The target is a myelin P2 protein-like sequence from Comatulida: MPSADKFVGVYGLHKSENFDEYMKALGVGMILRNLGNTAKPTLTVTANGDSLKFFSQTTLKNTTIEFTIGKEAESSTMDGRKIKSTVVWDGEKLKEVQVSVDGKGKTTTIEREMNDEGDLVITCTVDNIVGVRVYRKK

The starting design was an 82-residue helical minibinder: MLEGLSEEEAEELFLKSALRLRDFIKNNASPEAIKRAIEALKEAFKALLRAKGKPESELEEVDRDYSGPGVIAQIKEFFGLK

Co-folded model of the target and the binder:
Amino acid sequence: MPSADKFVGVYGLHKSENFDEYMKALGVGMILRNLGNTAKPTLTVTANGDSLKFFSQTTLKNTTIEFTIGKEAESSTMDGRKIKSTVVWDGEKLKEVQVSVDGKGKTTTIEREMNDEGDLVITCTVDNIVGVRVYRKK
Amino acid sequence: MLEGLSEEEAEELFLKSALRLRDFIKNNASPEAIKRAIEALKEAFKALLRAKGKPESELEEVDRDYSGPGVIAQIKEFFGLK
């Protein structure tokens, strides 16, 4: 069984590919997209059993994402959707499908995995648009 | 003015301008002060696009597409105000 402990660490953003198009497809305006792209995060990942916490710190704001693997939860996305999701293992990846609770928002997929270089790779998909952020340990 | 900024200088100005607008909104600054802060944010953003070598058409998009009320709503959403 894979272990959530492999994701634990303190990371800086190393690379961001096509994430602007992902956010644009979700209706995020140009200024907000560029604020998010310009503010460089420090991402602290901690684990307690199957529970994970992703704490992102930037000059502009701090945000926290928490989940327990296998447990369905409701939350809100940055683009304003209220969603239901369950984070599950898909091989060595954590996979999350975010479904709008009111049926009116877009469905997004979030995948989290470690690459061969020890980076945390977070892949976000909406429609046919795939945005990737690569976080490297500090 | 805003000409000749490095990418890093333009990034810093852009972030600072957003924080200033946040503070004006949060503290219920006058409509005129908020309007000036919005224009400063737009100018800082255009300086950033210019530093990145974006075409003039993209800079003109900033002037065309961003109204005061729309920018205020976006900033409130981004910073979790109200």

The site centred on a helical stretch of the target bearing M30, I31, L32, N34, L35 and T38, together with loop residues L60 and K61. Binder helix 1 lay across L35, T38 and L60, helix 2 and loop residue Y66 covered M30 and I31, and helix 4 reached L32, L60 and K61. All structures and effects described here were computed, not measured.

## Step 1: Q74E

Binder Q74, in helix 4, rested against target L32. Replacing it with glutamate left the modelled interface about as good as before, and the mutation was not kept. E74 added contact with target G29 and a hydrogen bond to the L32 backbone, with no evident net benefit.

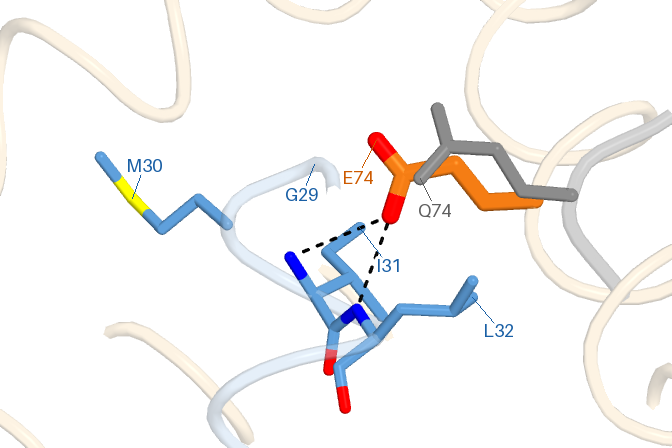
Q74E beside target G29, M30, I31 and L32, with the old side chain gray, the new one orange and target residues blue. Throughout, dashed lines are the polar contacts of just the one model drawn; some don't hold up in repeat predictions, and the text doesn't count them.

## Step 2: E11G+L15R+F45K+Y66Q

E11 touched target T38, L15 met T38, A39 and L60, and F45 and Y66 both covered M30 and I31. The four mutations were predicted to destabilize the complex severely. G11 lost contact, R15 and Q66 only grazed the target, and K45 lay against N34 and hydrogen-bonded to T38. Stripping nonpolar cover from a hydrophobic surface was probably costly, though no single mutation can be blamed.

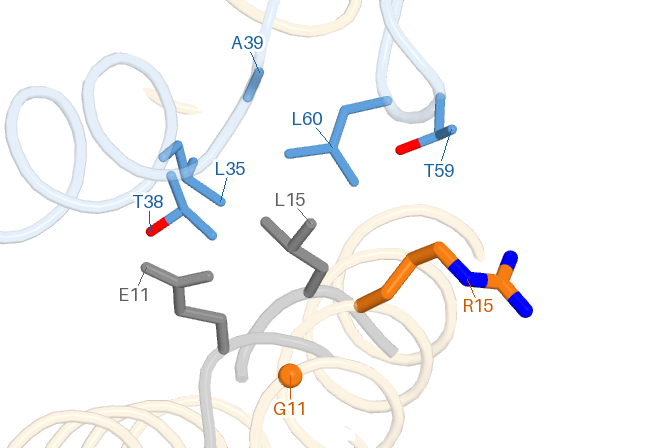
L15R and E11G near target L35, T38, A39, T59 and L60.

## Step 3: F79R

F79, in helix 4, leaned on target L60. With arginine there, the modelled interface improved, and this became the best design so far. R79 touched target G80 and formed a backbone hydrogen bond with K61, while binder F78 lost its own. The binder shifted, bringing Q74 to target G29 and letting Y66 hydrogen-bond to N34, so the gain may reflect the new placement more than the charge.

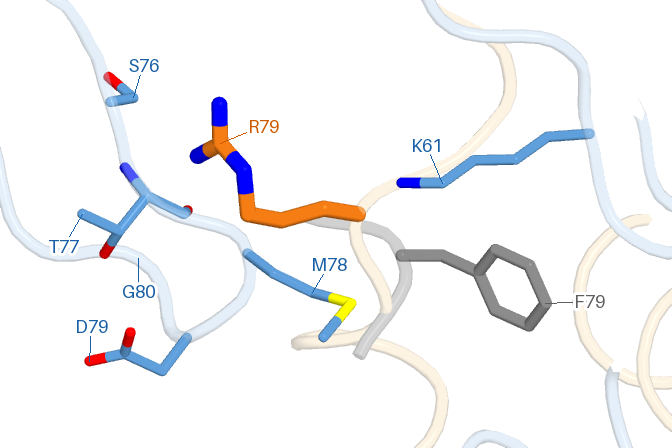
F79R near target K61, M78, D79 and G80, with the old binder laid onto the new pose.

## Step 4: E11Y+L15V+L41M+R79Q

E11 now formed a salt bridge with target K40, L15 spanned L35, T38, A39, T59 and L60, L41 grazed I31, and R79 met K61 and G80. Predicted binding was badly impaired, and the binder could not be placed reliably. Losing the charge pair and shortening the well-connected L15 are plausible but unproven causes.

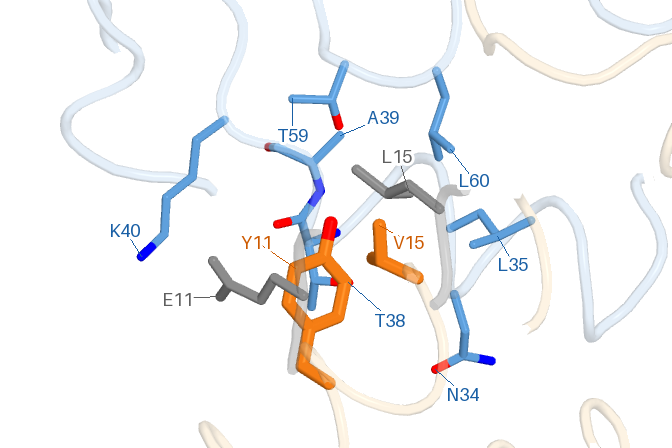
L15V and E11Y near target L35, T38, K40 and L60.

## Step 5: V71I

V71, in helix 4, sat against target I31. Although isoleucine adds just one carbon, the modelled interface deteriorated sharply. I71 still touched I31, which binder F14 and F45 now also reached, while F14 lost target T38 and L15 lost T59. The position may have little spare room, but these contacts hardly explain so large an effect.

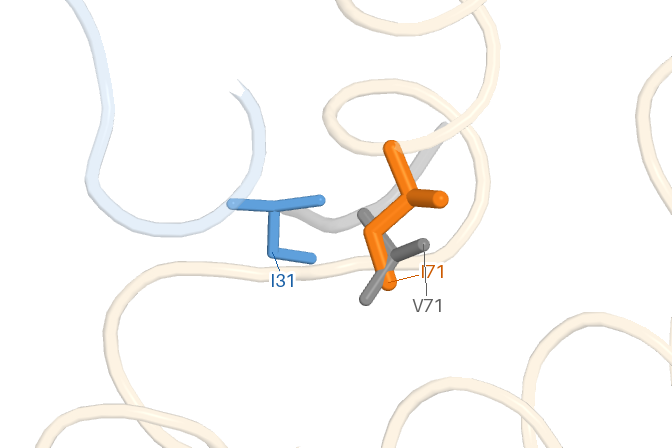
V71I beside target I31.

## Step 6: L19F+F45Y+Q74K

L19 contacted target T59 and L60, F45 touched N34, and Q74 hydrogen-bonded to the M30 and I31 backbone. This combination was predicted to destabilize the complex greatly, leaving no trustworthy binding geometry. Target M30 to L32 begin a helix, where free backbone NH groups tend to favor hydrogen-bond acceptors. Lysine may have suited that spot poorly, though either larger aromatic residue could also have interfered.

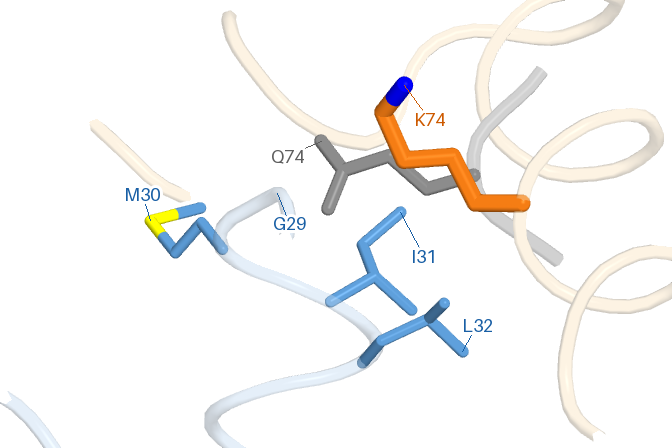
Q74K near target G29, M30, I31 and L32.

## Step 7: F45L

F45, in helix 2, lay against target N34. Leucine in its place was predicted to impair binding. L45 reached M30 and I31 as well as N34, but the binder moved and helix 1 lost contacts with target T38, A39 and T59. The larger ring may help hold the binder's helices in position.

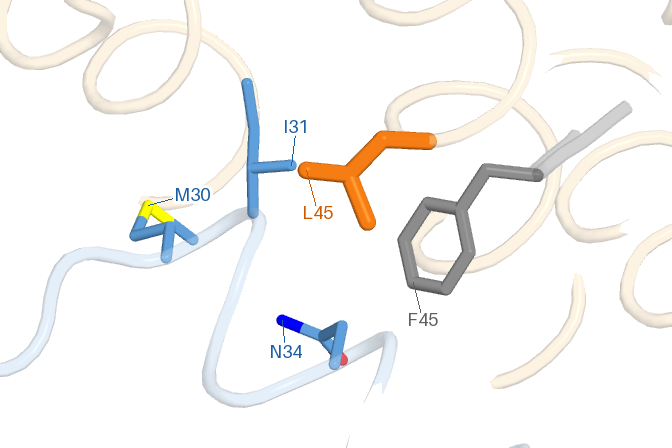
F45L beside target M30, I31 and N34.

## Step 8: F14Y+L19A+F45Q+R79F

F14 covered target N34, L35 and T38, L19 met T59 and L60, F45 touched N34, and R79 met K61 and G80. The predicted stability of the complex barely changed, and the mutations were set aside. In a shifted pose, Y14 hydrogen-bonded to N34 and the L35 backbone, Q45 stayed on N34, and F79 returned to L60, which A19 only brushed. New bonds may have offset lost nonpolar contact.

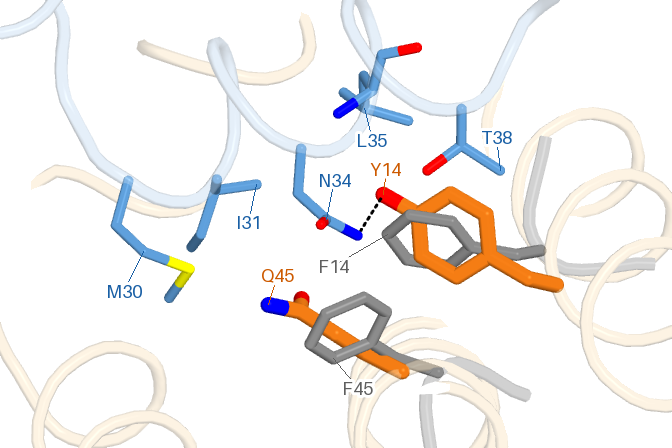
F14Y and F45Q near target M30, I31, N34, L35 and T38.

## Step 9: R22K+Q74E+E77L+R79F

R22 and E77 made only glancing contact with target L60 and L32, respectively. Q74 bonded to the M30 and I31 backbone, and R79 to K61. The modelled interface neither improved nor deteriorated appreciably, so the step 3 design stayed. E74 bonded to the I31 and L32 backbone, L77 met L32 and D79, F79 met L60, and K22 lost contact. Helix 4 seemed to gain what helix 1 gave up as the binder shifted.

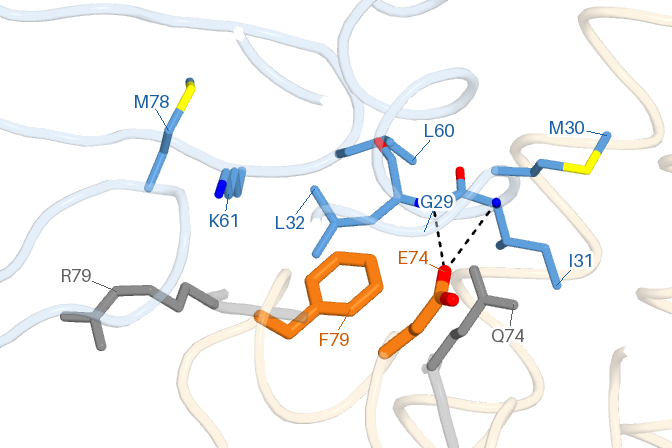
Q74E and R79F near target G29, I31, L32, L60 and K61.

## Step 10: K16Q+L48A+E77Y

K16 skimmed target T59, L48 rested on T38, and E77 grazed L32. Together the mutations were predicted to impair binding heavily. Q16 and A48 made no lasting contact, while Y77 reached L32, L60 and K61. The binder moved, F14 and L15 left target T38, and the E11 salt bridge broke, suggesting that helix 1 had been unseated.

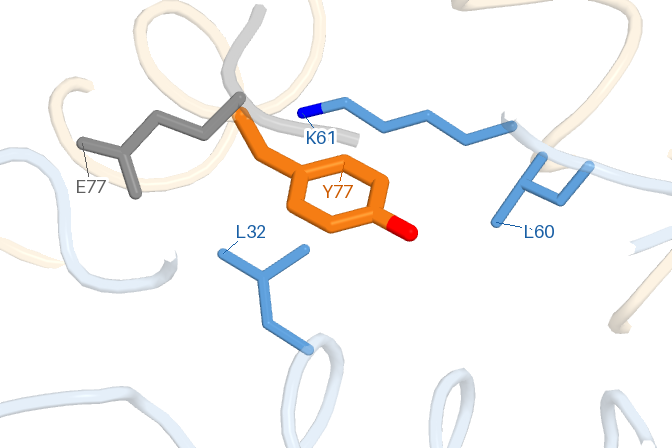
E77Y near target L32, L60 and K61, with the old binder laid onto the new pose.

## Step 11: L41F+Q74E+E77I+R79F

L41 and E77 only brushed target I31 and L32, respectively, while Q74 and R79 held their hydrogen bonds to the target. This set was predicted to stabilize the complex and became the best design so far. In a shifted pose, F41 settled against I31, E74 bonded to the I31 and L32 backbone, I77 met L32 and D79, and F79 met L60. Step 9 shared Q74E and R79F without a gain, so fuller nonpolar cover from F41 or I77 may have mattered, as might keeping R22.

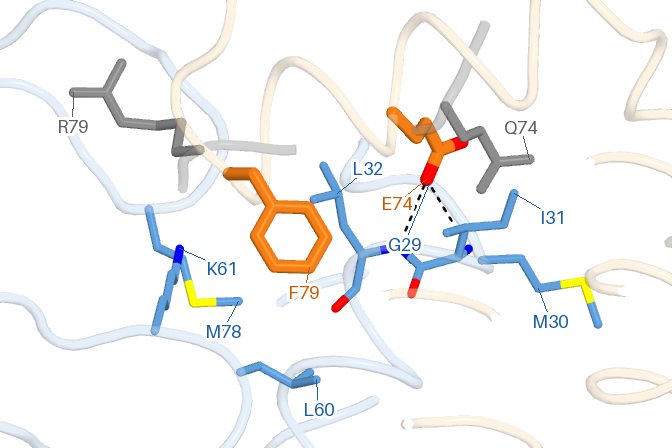
Q74E and R79F near target G29, M30, I31, L32, L60 and K61.

## Step 12: E11S

E11, in helix 1, touched target T38 but was no longer paired with K40. Serine had little effect on predicted binding and was not adopted. S11 scarcely reached T38, which suggests that this contact contributed little.

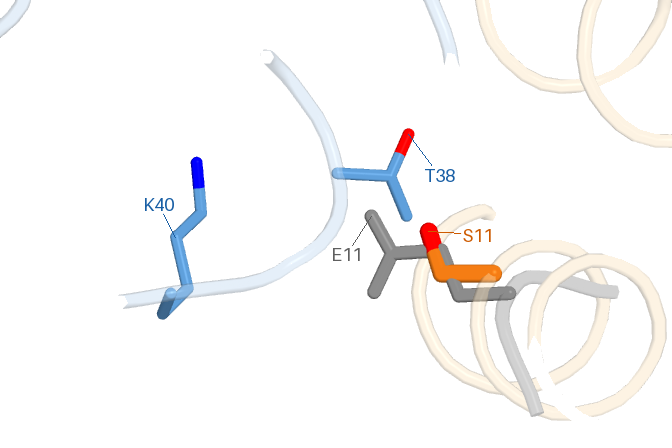
E11S near target T38 and K40.

## Step 13: L48W

L48, in helix 2, lightly touched target N34 and T38. With tryptophan, the modelled interface deteriorated. W48 hydrogen-bonded to T38, but the bond perhaps could not repay the cost of fitting such a large ring.

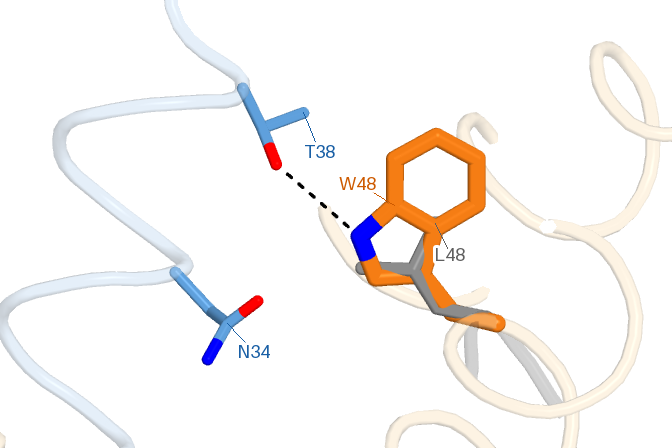
L48W beside target N34 and T38.

## Step 14: F41L+E74F+I77Y

F41 contacted target I31, E74 bonded to the I31 and L32 backbone, and I77 met L32 and D79. A large destabilization of the complex was predicted. L41 lost contact, F74 touched I31 and L32 without hydrogen bonds, and Y77 turned to the backbone of target T77, M78 and G80. Those new bonds apparently could not replace the grip on I31 and L32.

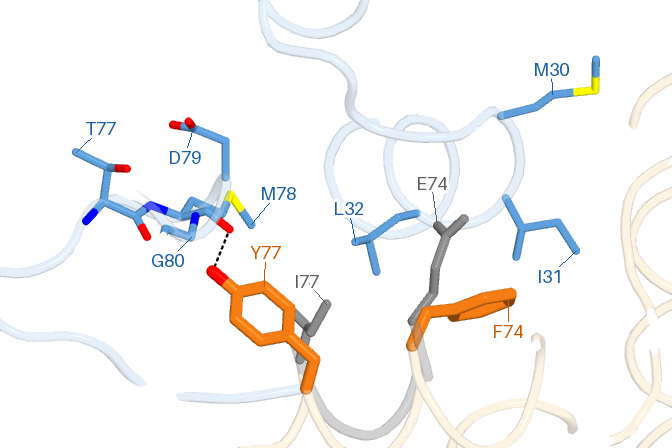
I77Y and E74F near target I31, L32, T77, M78, D79 and G80.

## Step 15: V62L+G70A+G80K

V62, in helix 3, touched target M30, whereas binder G70 and G80 had no lasting target contact. The three mutations were predicted to improve binding and gave a new best design so far. L62 stayed on M30, and A70 and K80 remained off the target. Leucine may fit M30 better, or alanine may steady helix 4, but the contacts do not settle the cause.

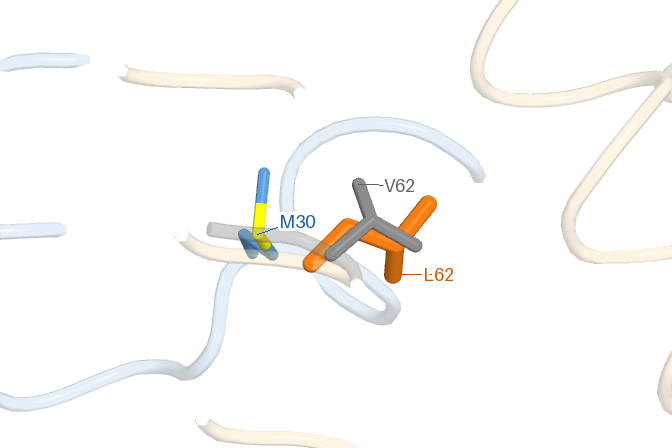
V62L beside target M30.

## Step 16: E61M

Binder E61, in helix 3, lay against target M30. Methionine left predicted binding essentially unchanged and was not kept. M61 lost that contact, while binder E11 regained its salt bridge with target K40. Both interactions were probably minor.

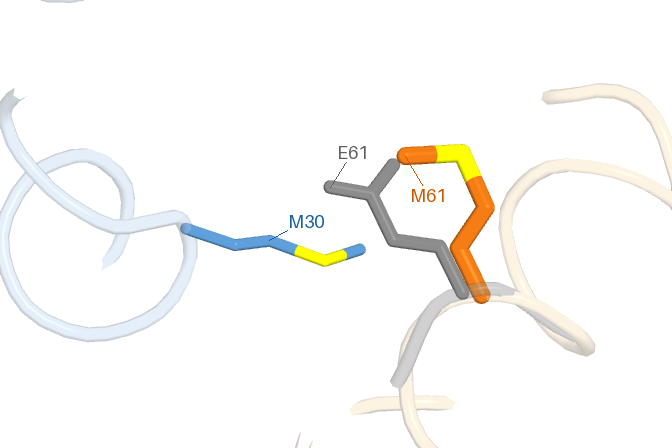
E61M near target M30.

## The resulting design

The best design overall came from step 15: MLEGLSEEEAEELFLKSALRLRDFIKNNASPEAIKRAIEAFKEAFKALLRAKGKPESELEELDRDYSGPAVIAEIKIFFKLK

It differed from the start by L41F+V62L+G70A+Q74E+E77I+G80K, with position 79 back to phenylalanine. Its interface was modelled with confidence, and its predicted binding was far better than that of the starting design.

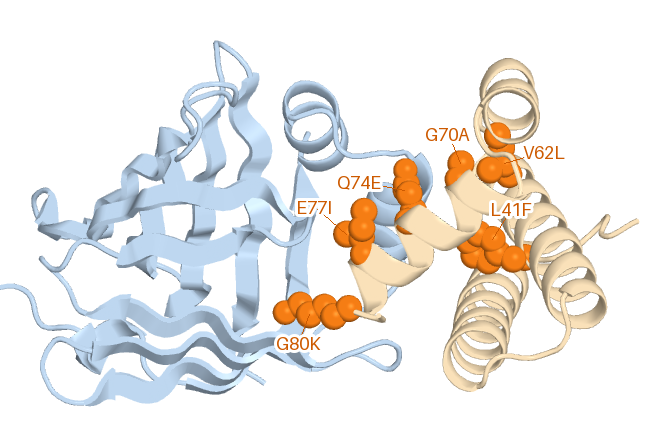
The final complex, with the target pale blue, the binder pale orange and side chains that differ from the start as orange spheres.

The predictions favor broad, well-fitted nonpolar cover of this site. Binder F41, F45, L62, Y66 and V71 surrounded target M30 and I31. Binder F14 and L15 covered the stretch from target N34 to T38, while binder L15, L19, I77, F78 and F79 shared target L32 and L60. At binder position 74, the predictions favor glutamate or glutamine, which can accept hydrogen bonds from the start of the target helix. Binder positions 11 and 61 tolerated the single substitutions tried, and position 79 accommodated phenylalanine or arginine.

The predictions argue against enlarging binder V71, replacing F45 with leucine or putting tryptophan at 48. Designs with lysine or phenylalanine at 74, tyrosine at 77, or arginine or valine at 15 also fared poorly, although always alongside other mutations. Extra contacts were often no advantage, especially when the binder lost its hold elsewhere.